# Designing a nanobody against a Polaribacter glyoxalase

The target is a glyoxalase from Polaribacter, or possibly one domain of it: MNKKERPVIQSIVNKSTTVTEKFQNEVIRPVIKMQHKLLIVLFEDYLFEKKIEFALVSKDKKSQKIQSILKTDLKFRTLILGCIVGCFSVEELKIYNANRSEFSKRINQIIIQRLQDTYSIN

Starting nanobody, numbered sequentially rather than by an antibody scheme: DVQLVESGGGLVQPGGSLRLSCAASESLSNIYFIAWYRQGPGEQRELVAVISVSGRINYADSVKGRFTISRDNAKNMVYLLMSNLRPEDTAVYYCNRQYYNPWGQGTQVTVSS

Modelled complex:
């Protein structure tokens, strides 16, 4: 079974006020949460290949490095985006493409925060 | 919540060998990268060796050819076999998930005649 069950994040669904926020909270965030373990492995593989050592770096510098990677390494950013968009139905992809630039930016920011929460809190 | 506990340190003569062990509290298949680090007296902690779940390995230049990292998933153990030890290998050795901050107690290795 290659596809995981997509969660519903009820606390943020109730706060949605626009079509864009609704898609983010009902589709994007659940897909990112579903893909969490995959995102972790891809990110750690990236760190290994680039010889980037996180265990020796302060929390603040980890957060800055995560943001820098996800904002400037276009190849890695495109890979990560594909892992999220690849989980969309055709109908969801139509919605995504109608506001593609904004949604891709939101996906990247949510992933940045998720990685920062994973590696910078400890 | 994975705990990694180092052991196997001790006093050894130059040119000797020692095997360090890293015991995991849960399955190693859930830990993509595990690494050995060391910190000598008055020095910064440094990476020694890293091994992935798939067996990809990287060594610090200072230990390449002398140290061997390995992984035994059946025993939930990672090992560092240290050969041809030198006084400069004297350090506290730490086993950790490569990209994470919390450190264990470490295990002391002292290379002295």

All structures and outcomes below are predictions from a structural model, plausible but untested by experiment.

1. Y32H+Y99F is predicted to bind better than the starting design. In CDR1, His32 retains the tyrosine's contact with target Val41 and adds hydrogen bonds to target Glu44 and Asp45. In CDR3, Phe99 gives up hydrogen bonds to the target backbone but stays among target Leu47, Phe48 and Phe54, a nonpolar setting that suits a plain ring. Either edit could supply the gain. Both are kept, and this variant becomes the reference, the running best against which the next is compared.

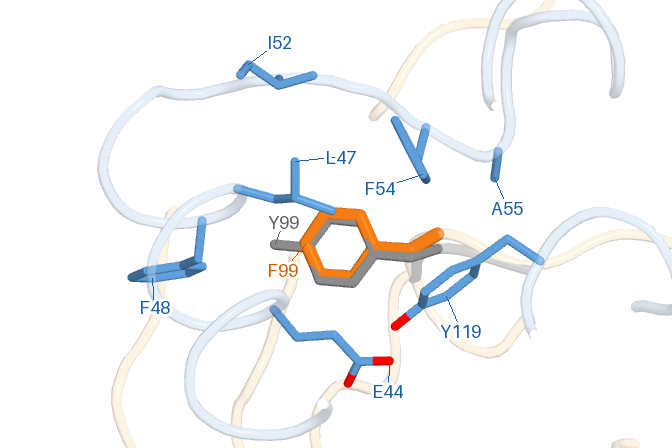
Y99F near target Glu44, Leu47, Phe48 and Phe54, with the old side chain gray, the new one orange and target residues blue. The close-ups each come from a single predicted structure, whose polar contacts are dashed; the text counts only contacts that most of the models share.

2. With F33V+Q98E+Y100M+N101P, predicted affinity is far lower. The model cannot place this variant reliably, so its contacts are unknown. In the reference, binder Phe33 lies against target Glu44, Asp45 and Phe48, while binder Tyr100 and Asn101 hydrogen-bond to target Glu44 and Lys62, respectively. Removing those side chains and bringing an acid toward an acidic surface may all contribute. The edits are discarded.

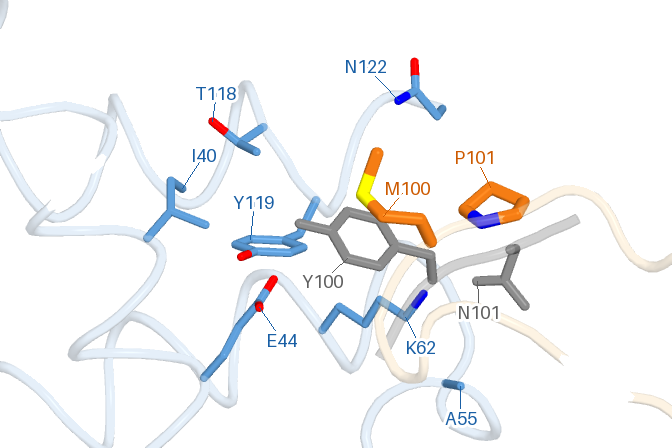
Y100M+N101P, shown with target Glu44, Ala55, Lys62, Tyr119 and Asn122.

3. N58D+Y100F+N101S+P102R is predicted to be beneficial. In CDR2, Asp58 still touches target Phe48 and gains a salt bridge to target Lys51. In CDR3, Phe100 loses the hydrogen bond to target Glu44 and rests on target Thr118 and Tyr119. Binder Ser101 preserves hydrogen bonds to target Lys62 and the Ala55 backbone, while binder Arg102 only grazes target Asn122. The new charge pair plausibly helps, although it is not tested alone. All four edits enter the reference.

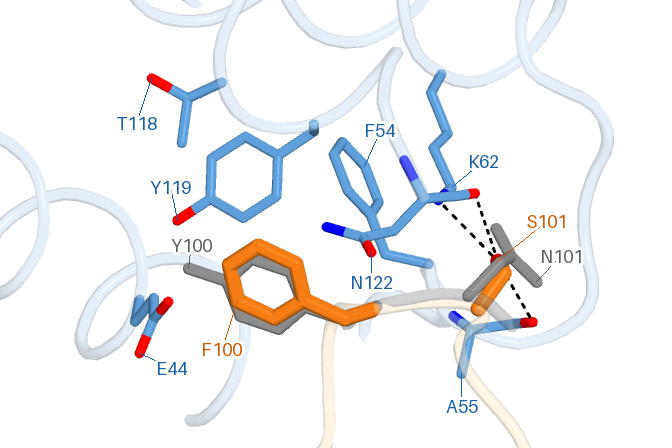
Y100F+N101S beside target Ala55, Lys62, Thr118 and Tyr119.

4. F33R+F100W+S101Y is much less likely to bind, by the model. Binder Arg33 forms a salt bridge with target Asp45, but binder Arg56 loses its own bridge to that residue. In CDR3, Trp100 leaves target Thr118 and Tyr119, and Tyr101 trades the serine's hydrogen bonds for contact with target Asn122. The larger rings may not fit this stretch of the loop. The reference stands.

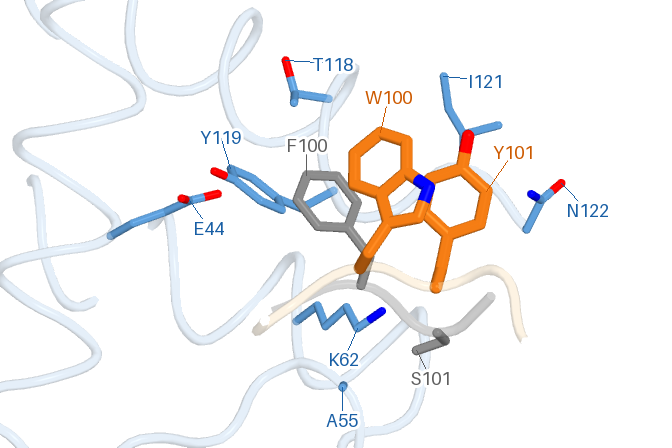
F100W+S101Y near target Ala55, Lys62, Tyr119 and Asn122.

5. I57W+Q98K raises predicted affinity. In CDR3, Gln98 makes only glancing contacts in the reference, whereas the longer, positively charged Lys98 forms a salt bridge with Glu53 in a target loop. CDR2 position 57 hardly reaches target Phe48 with either side chain. The contacts suggest that the lysine matters more, but the edits are not separated, and both are carried forward.

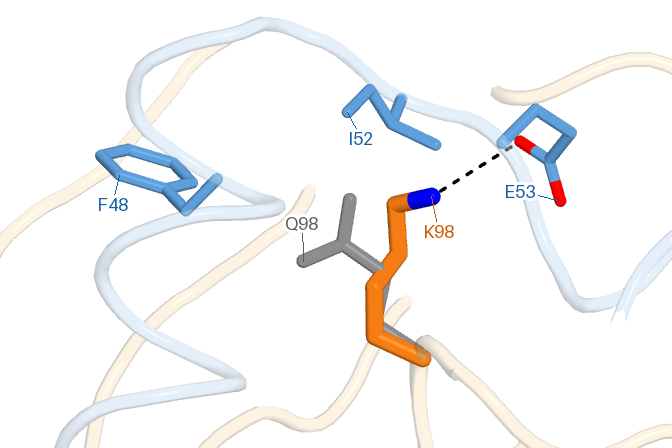
Q98K with target Phe48, Ile52 and Glu53.

6. F99H+F100L+S101G+R102Q, all in CDR3, is predicted to be strongly deleterious. Binder His99 gains a hydrogen bond to the backbone of target Phe54 but no longer presses against target Glu44 and Phe48. Binder Leu100 keeps the phenylalanine's partners, Gly101 loses the serine's hydrogen bonds, and Gln102 draws back from target Asn122. A polar ring in a largely nonpolar site and a more flexible loop are possible causes. None of the edits is kept.

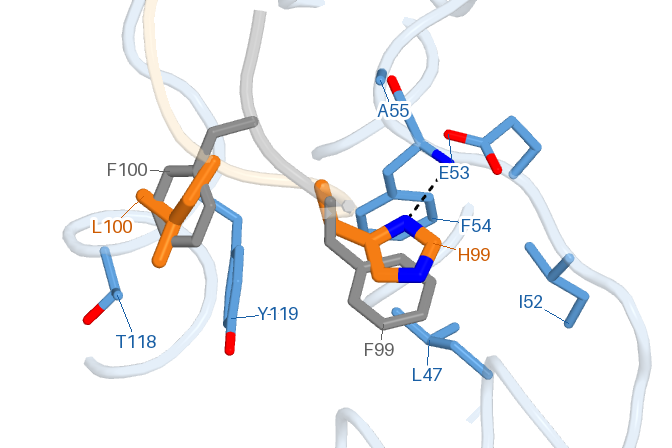
F99H+F100L among target Leu47, Phe54, Thr118 and Tyr119.

7. H32Y+F100Y+R102P, which restores three starting residues, is predicted to bind far worse. Binder Tyr32 touches only target Val41, losing the histidine's hydrogen bond to target Asp45. Binder Pro102 leaves target Asn122, and its neighbour Ser101 loses the bond to the backbone of target Ala55. Binder Tyr100 does gain hydrogen bonds to target Glu44 and Tyr119, but these apparently cannot offset the losses. The reference is unchanged.

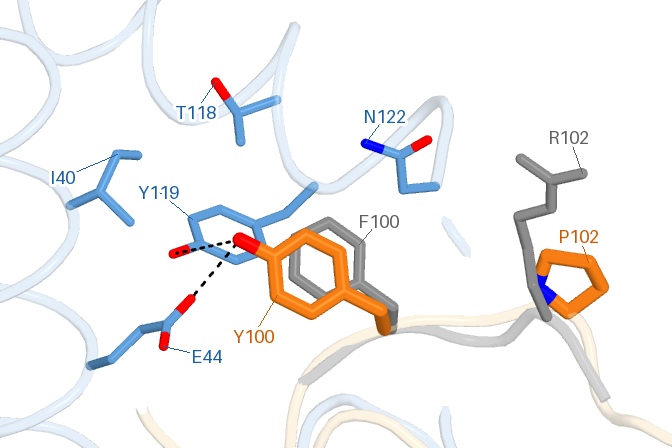
F100Y+R102P near target Glu44, Thr118, Tyr119 and Asn122.

8. L28M+V53D+G55D is more likely to bind, by the model. Position 28 in CDR1 and positions 53 and 55 in CDR2 have no lasting contact with the target before or after editing, so the contacts do not explain the gain. An indirect effect on loop shape or surface charge is conceivable. This variant becomes the reference.

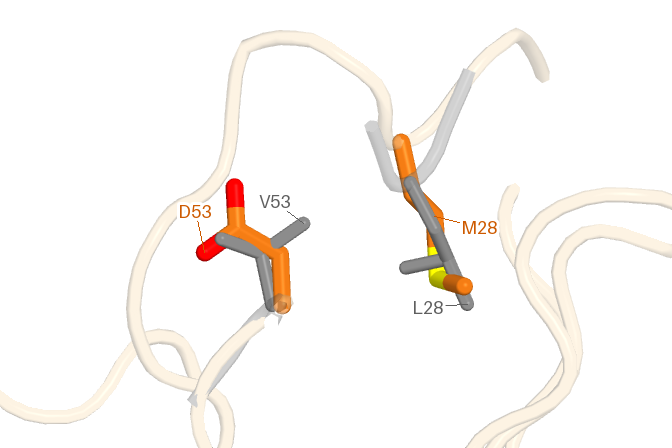
L28M+V53D on the binder, with no target residue close enough to draw.

9. For F99I+F100Y, predicted affinity is lower. Binder Ile99 still reaches target Glu44, Phe54 and Tyr119, but loses target Leu47 and Phe48, which binder Lys98 now touches. Binder Tyr100 keeps target Tyr119 and exchanges Thr118 for Asn122. A short, branched side chain probably fills the site around binder position 99 less well than a flat ring. Both phenylalanines stay in the reference.

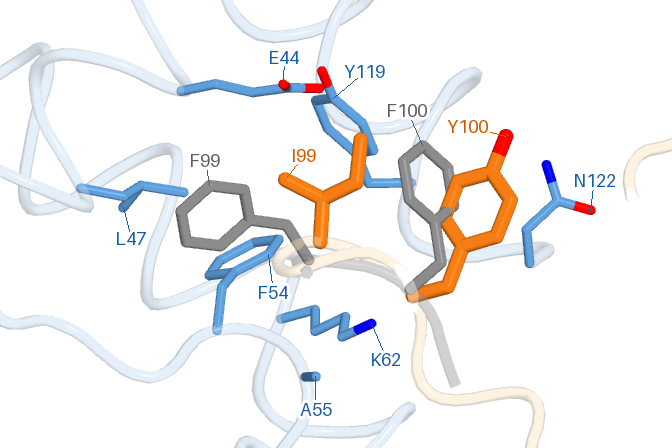
F99I+F100Y with target Glu44, Leu47, Phe54, Tyr119 and Asn122.

10. W57F+F99L is predicted to bind much worse. Binder position 57 remains at the fringe of the interface. Binder Leu99 keeps most of the ring's partners and reaches target Phe43, but loses target Phe48. Meanwhile, binder Phe100 slips off target Thr118, and framework Tyr37 no longer lies against target Glu53. Hydrophobicity alone may be insufficient at position 99, although these modest shifts do not fully explain so large a drop. Neither edit is retained.

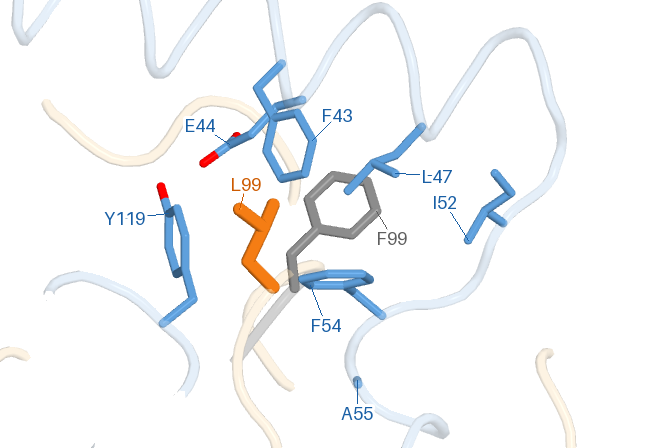
F99L among target Phe43, Glu44, Leu47, Phe54 and Tyr119.

11. F33S+D58E+F100L+S101N sharply lowers predicted affinity. Binder Glu58 preserves the salt bridge to target Lys51, and binder Asn101 keeps the serine's hydrogen bonds while also reaching the backbone of target Val57. The visible losses are in packing: binder Ser33 hydrogen-bonds to target Glu44 but leaves Phe48, and binder Leu100 loses target Thr118. This suggests that added polar contacts do not replace the aromatic surfaces. The reference holds.

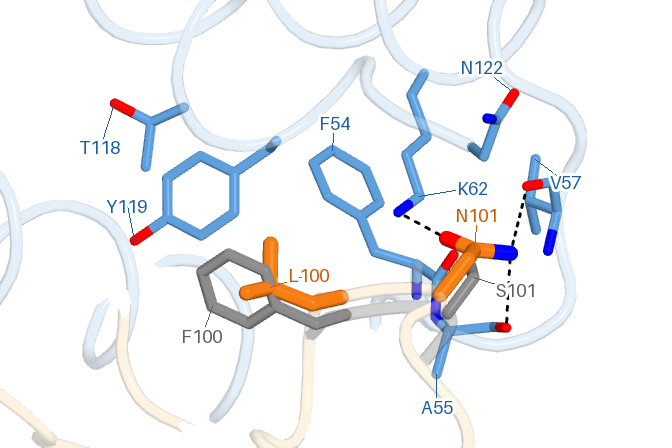
F100L+S101N beside target Ala55, Val57, Lys62, Thr118 and Tyr119.

12. N30W+H32M+F33G+K98W is predicted to be highly deleterious. In CDR1, Trp30 and Met32 touch the target but lack their predecessors' hydrogen bonds to target Lys37 and Asp45, and Gly33 has no side chain to lay on target Phe48. In CDR3, Trp98 replaces the salt bridge to target Glu53 with loose contacts. Nonpolar bulk seems a poor match for these charged partners, and the variant is set aside.

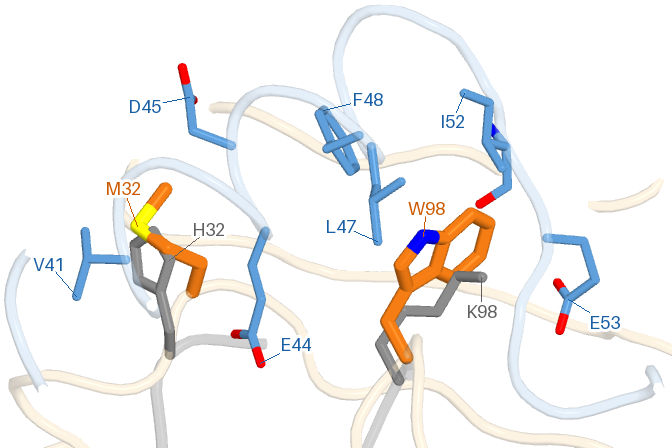
H32M+K98W with target Val41, Glu44, Asp45, Phe48 and Glu53.

13. H32Y+K98Q+R102P is less likely to bind, by the model. This time binder Tyr32 does hydrogen-bond to target Asp45, although it loses contact with target Glu44. Binder Gln98 offers target Glu53 a neutral hydrogen bond in place of a salt bridge. With proline beside it, binder Ser101 again loses its bond to the backbone of target Ala55, perhaps because proline restricts the loop. The edits are dropped.

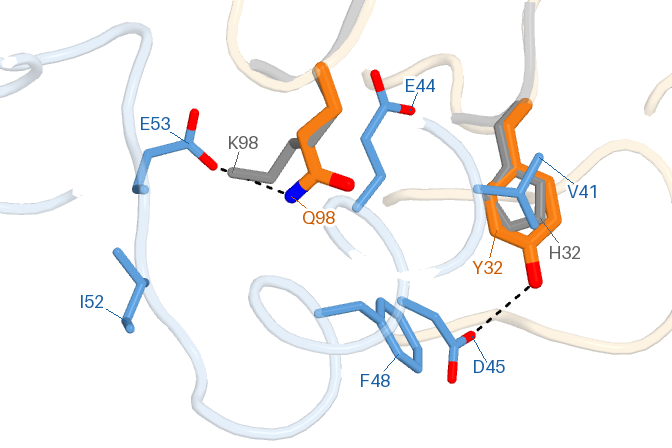
H32Y+K98Q near target Val41, Glu44, Asp45 and Glu53.

14. N30Q+F99Y is predicted to be about neutral. In CDR1, Gln30 loses the asparagine's hydrogen bond to target Lys37. Binder Tyr99 occupies much the same site as phenylalanine and hydrogen-bonds to the backbone of target Phe48. Unless opposing effects cancel, either ring serves here, which hints that the gain in variant 1 owes more to Y32H. The reference keeps Asn30 and Phe99.

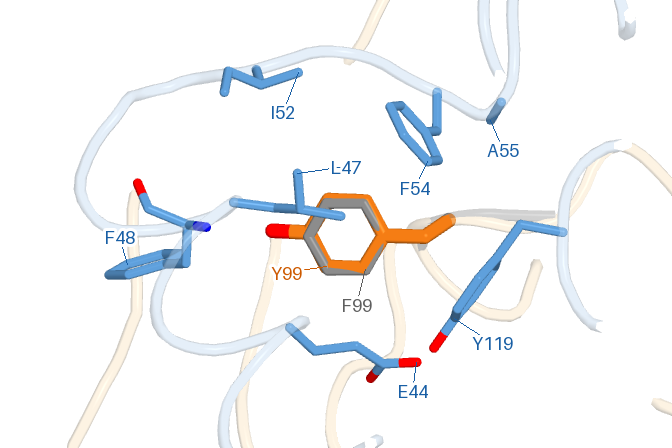
F99Y among target Glu44, Leu47, Phe48, Phe54 and Tyr119.

15. With V50Y+F99A, predicted affinity is much lower. Binder Ala99 still touches target Phe54 and Tyr119 but falls short of Glu44, Leu47 and Phe48, probably leaving a cavity. In CDR2, Tyr50 meets target Phe48 as valine does, yet binder Asp58 loses that contact and binder Arg56 loses its salt bridge to target Glu49. The larger side chain may crowd its neighbours. Neither edit is adopted.

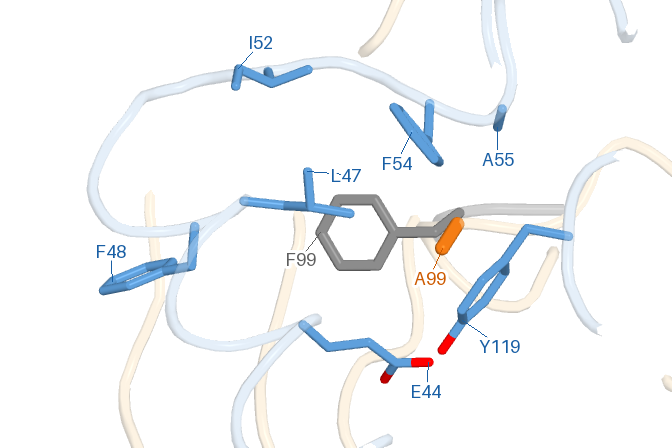
F99A with target Glu44, Leu47, Phe48, Phe54 and Tyr119.

16. H32K+R56N+D58F+S101H is predicted to bind far worse. Binder Lys32 pairs with target Asp45, but CDR2 disengages: Asn56 and Phe58 make no stable contact, their predecessors' salt bridges to target Asp45, Glu49 and Lys51 disappear, and binder Val50 leaves target Phe48. Binder His101 exchanges the serine's hydrogen bonds for bonding to the backbone of target Val57. Loss of the CDR2 charge pairing is a likely contributor. The reference remains in place.

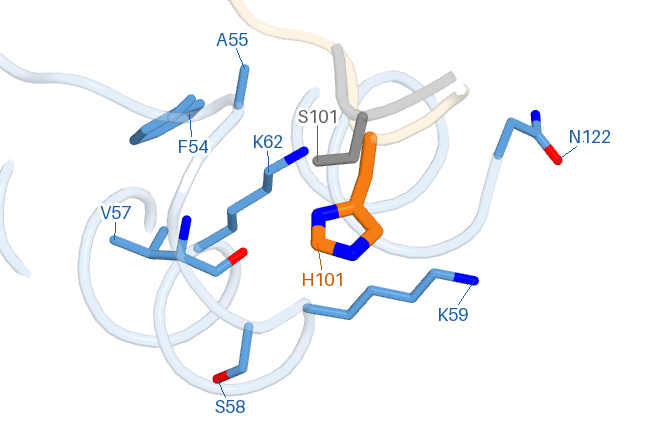
S101H near target Ala55, Val57, Lys59 and Lys62.

17. F33W+R56L+N96T+S101R is far less likely to bind, by the model. Binder Trp33 preserves the aromatic contacts and adds a hydrogen bond to target Asp45, while binder position 96 is peripheral either way. However, binder Leu56 cannot pair with target Asp45 and Glu49. Binder Arg101 loses the serine's hydrogen bonds and brings positive charge near target Lys62. These polar losses probably outweigh any gain, and the edits are not kept.

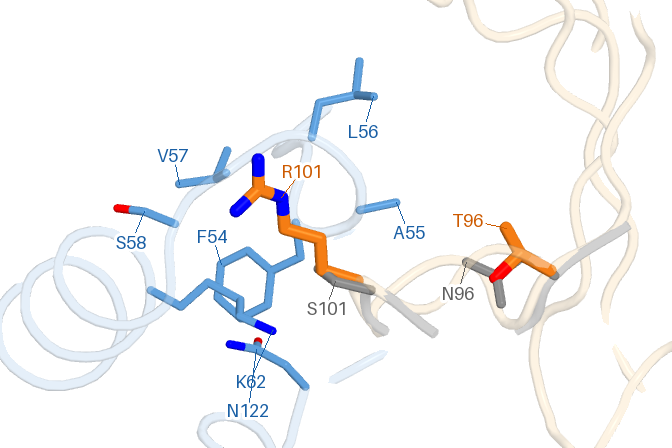
N96T+S101R beside target Ala55, Leu56, Val57 and Lys62.

18. F33S+D58L+F99T is predicted to be strongly deleterious. Binder Ser33 only brushes target Phe48, and binder Leu58 touches target Lys51 without a charge to match it. Binder Thr99 loses target Leu47 and Phe48, while the adjacent Phe100 comes away from target Thr118 and Tyr119. With all three binding loops altered around target Phe48, the cost may well be shared. The reference is retained.

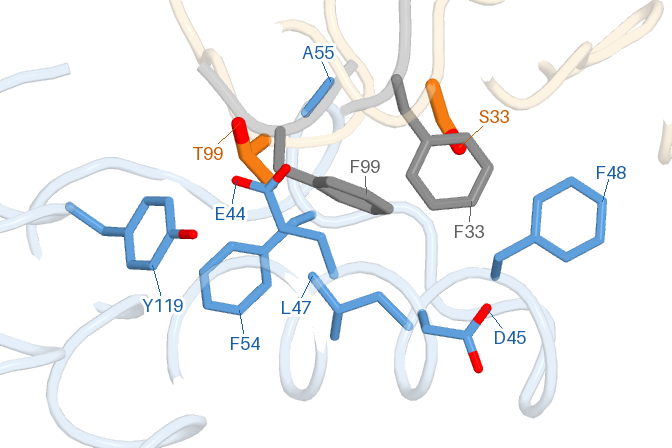
F33S+F99T with target Glu44, Asp45, Leu47, Phe48 and Phe54.

The best design overall is variant 8, which accumulates Y32H+Y99F, N58D+Y100F+N101S+P102R, I57W+Q98K and L28M+V53D+G55D. It is predicted to bind far better than the starting nanobody, and its interface is modelled with confidence.

Final sequence: DVQLVESGGGLVQPGGSLRLSCAASESMSNIHFIAWYRQGPGEQRELVAVISDSDRWDYADSVKGRFTISRDNAKNMVYLLMSNLRPEDTAVYYCNRKFFSRWGQGTQVTVSS

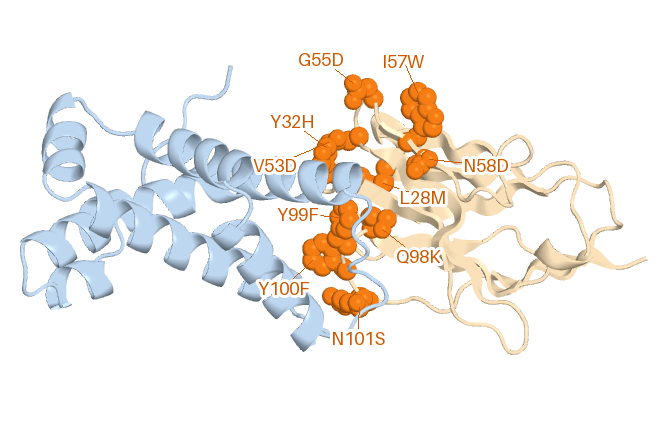
The whole final complex, with the target pale blue, the binder pale orange and side chains that differ from the start as orange spheres.

The predictions favor a binder with an aromatic centre. Binder position 99 suits phenylalanine or tyrosine, spanning target Glu44, Leu47, Phe48, Phe54 and Tyr119. Binder Phe33 and Val50 also cover target Phe48, and binder Phe100 rests on target Thr118 and Tyr119. Framework Tyr37, Arg45 and Trp103 meet target Leu56, although no variant tests them.

Around this centre, the predictions favor complementary charges: binder Arg56 for target Asp45 and Glu49, binder Asp58 for target Lys51, and binder Lys98 for target Glu53. They also favor histidine at binder position 32, hydrogen-bonded to target Asp45, and a small polar serine at 101, bonded to target Lys62 and the Ala55 backbone.

Predicted affinity is lower in variants that shrink binder positions 33 or 99, remove the charge at 56, 58 or 98, place glycine or a bulky residue at 101, or restore proline at 102. Because every variant combines edits, these preferences are inferred from patterns. The most consistent is that a new hydrogen bond seldom makes up for a lost aromatic contact or salt bridge.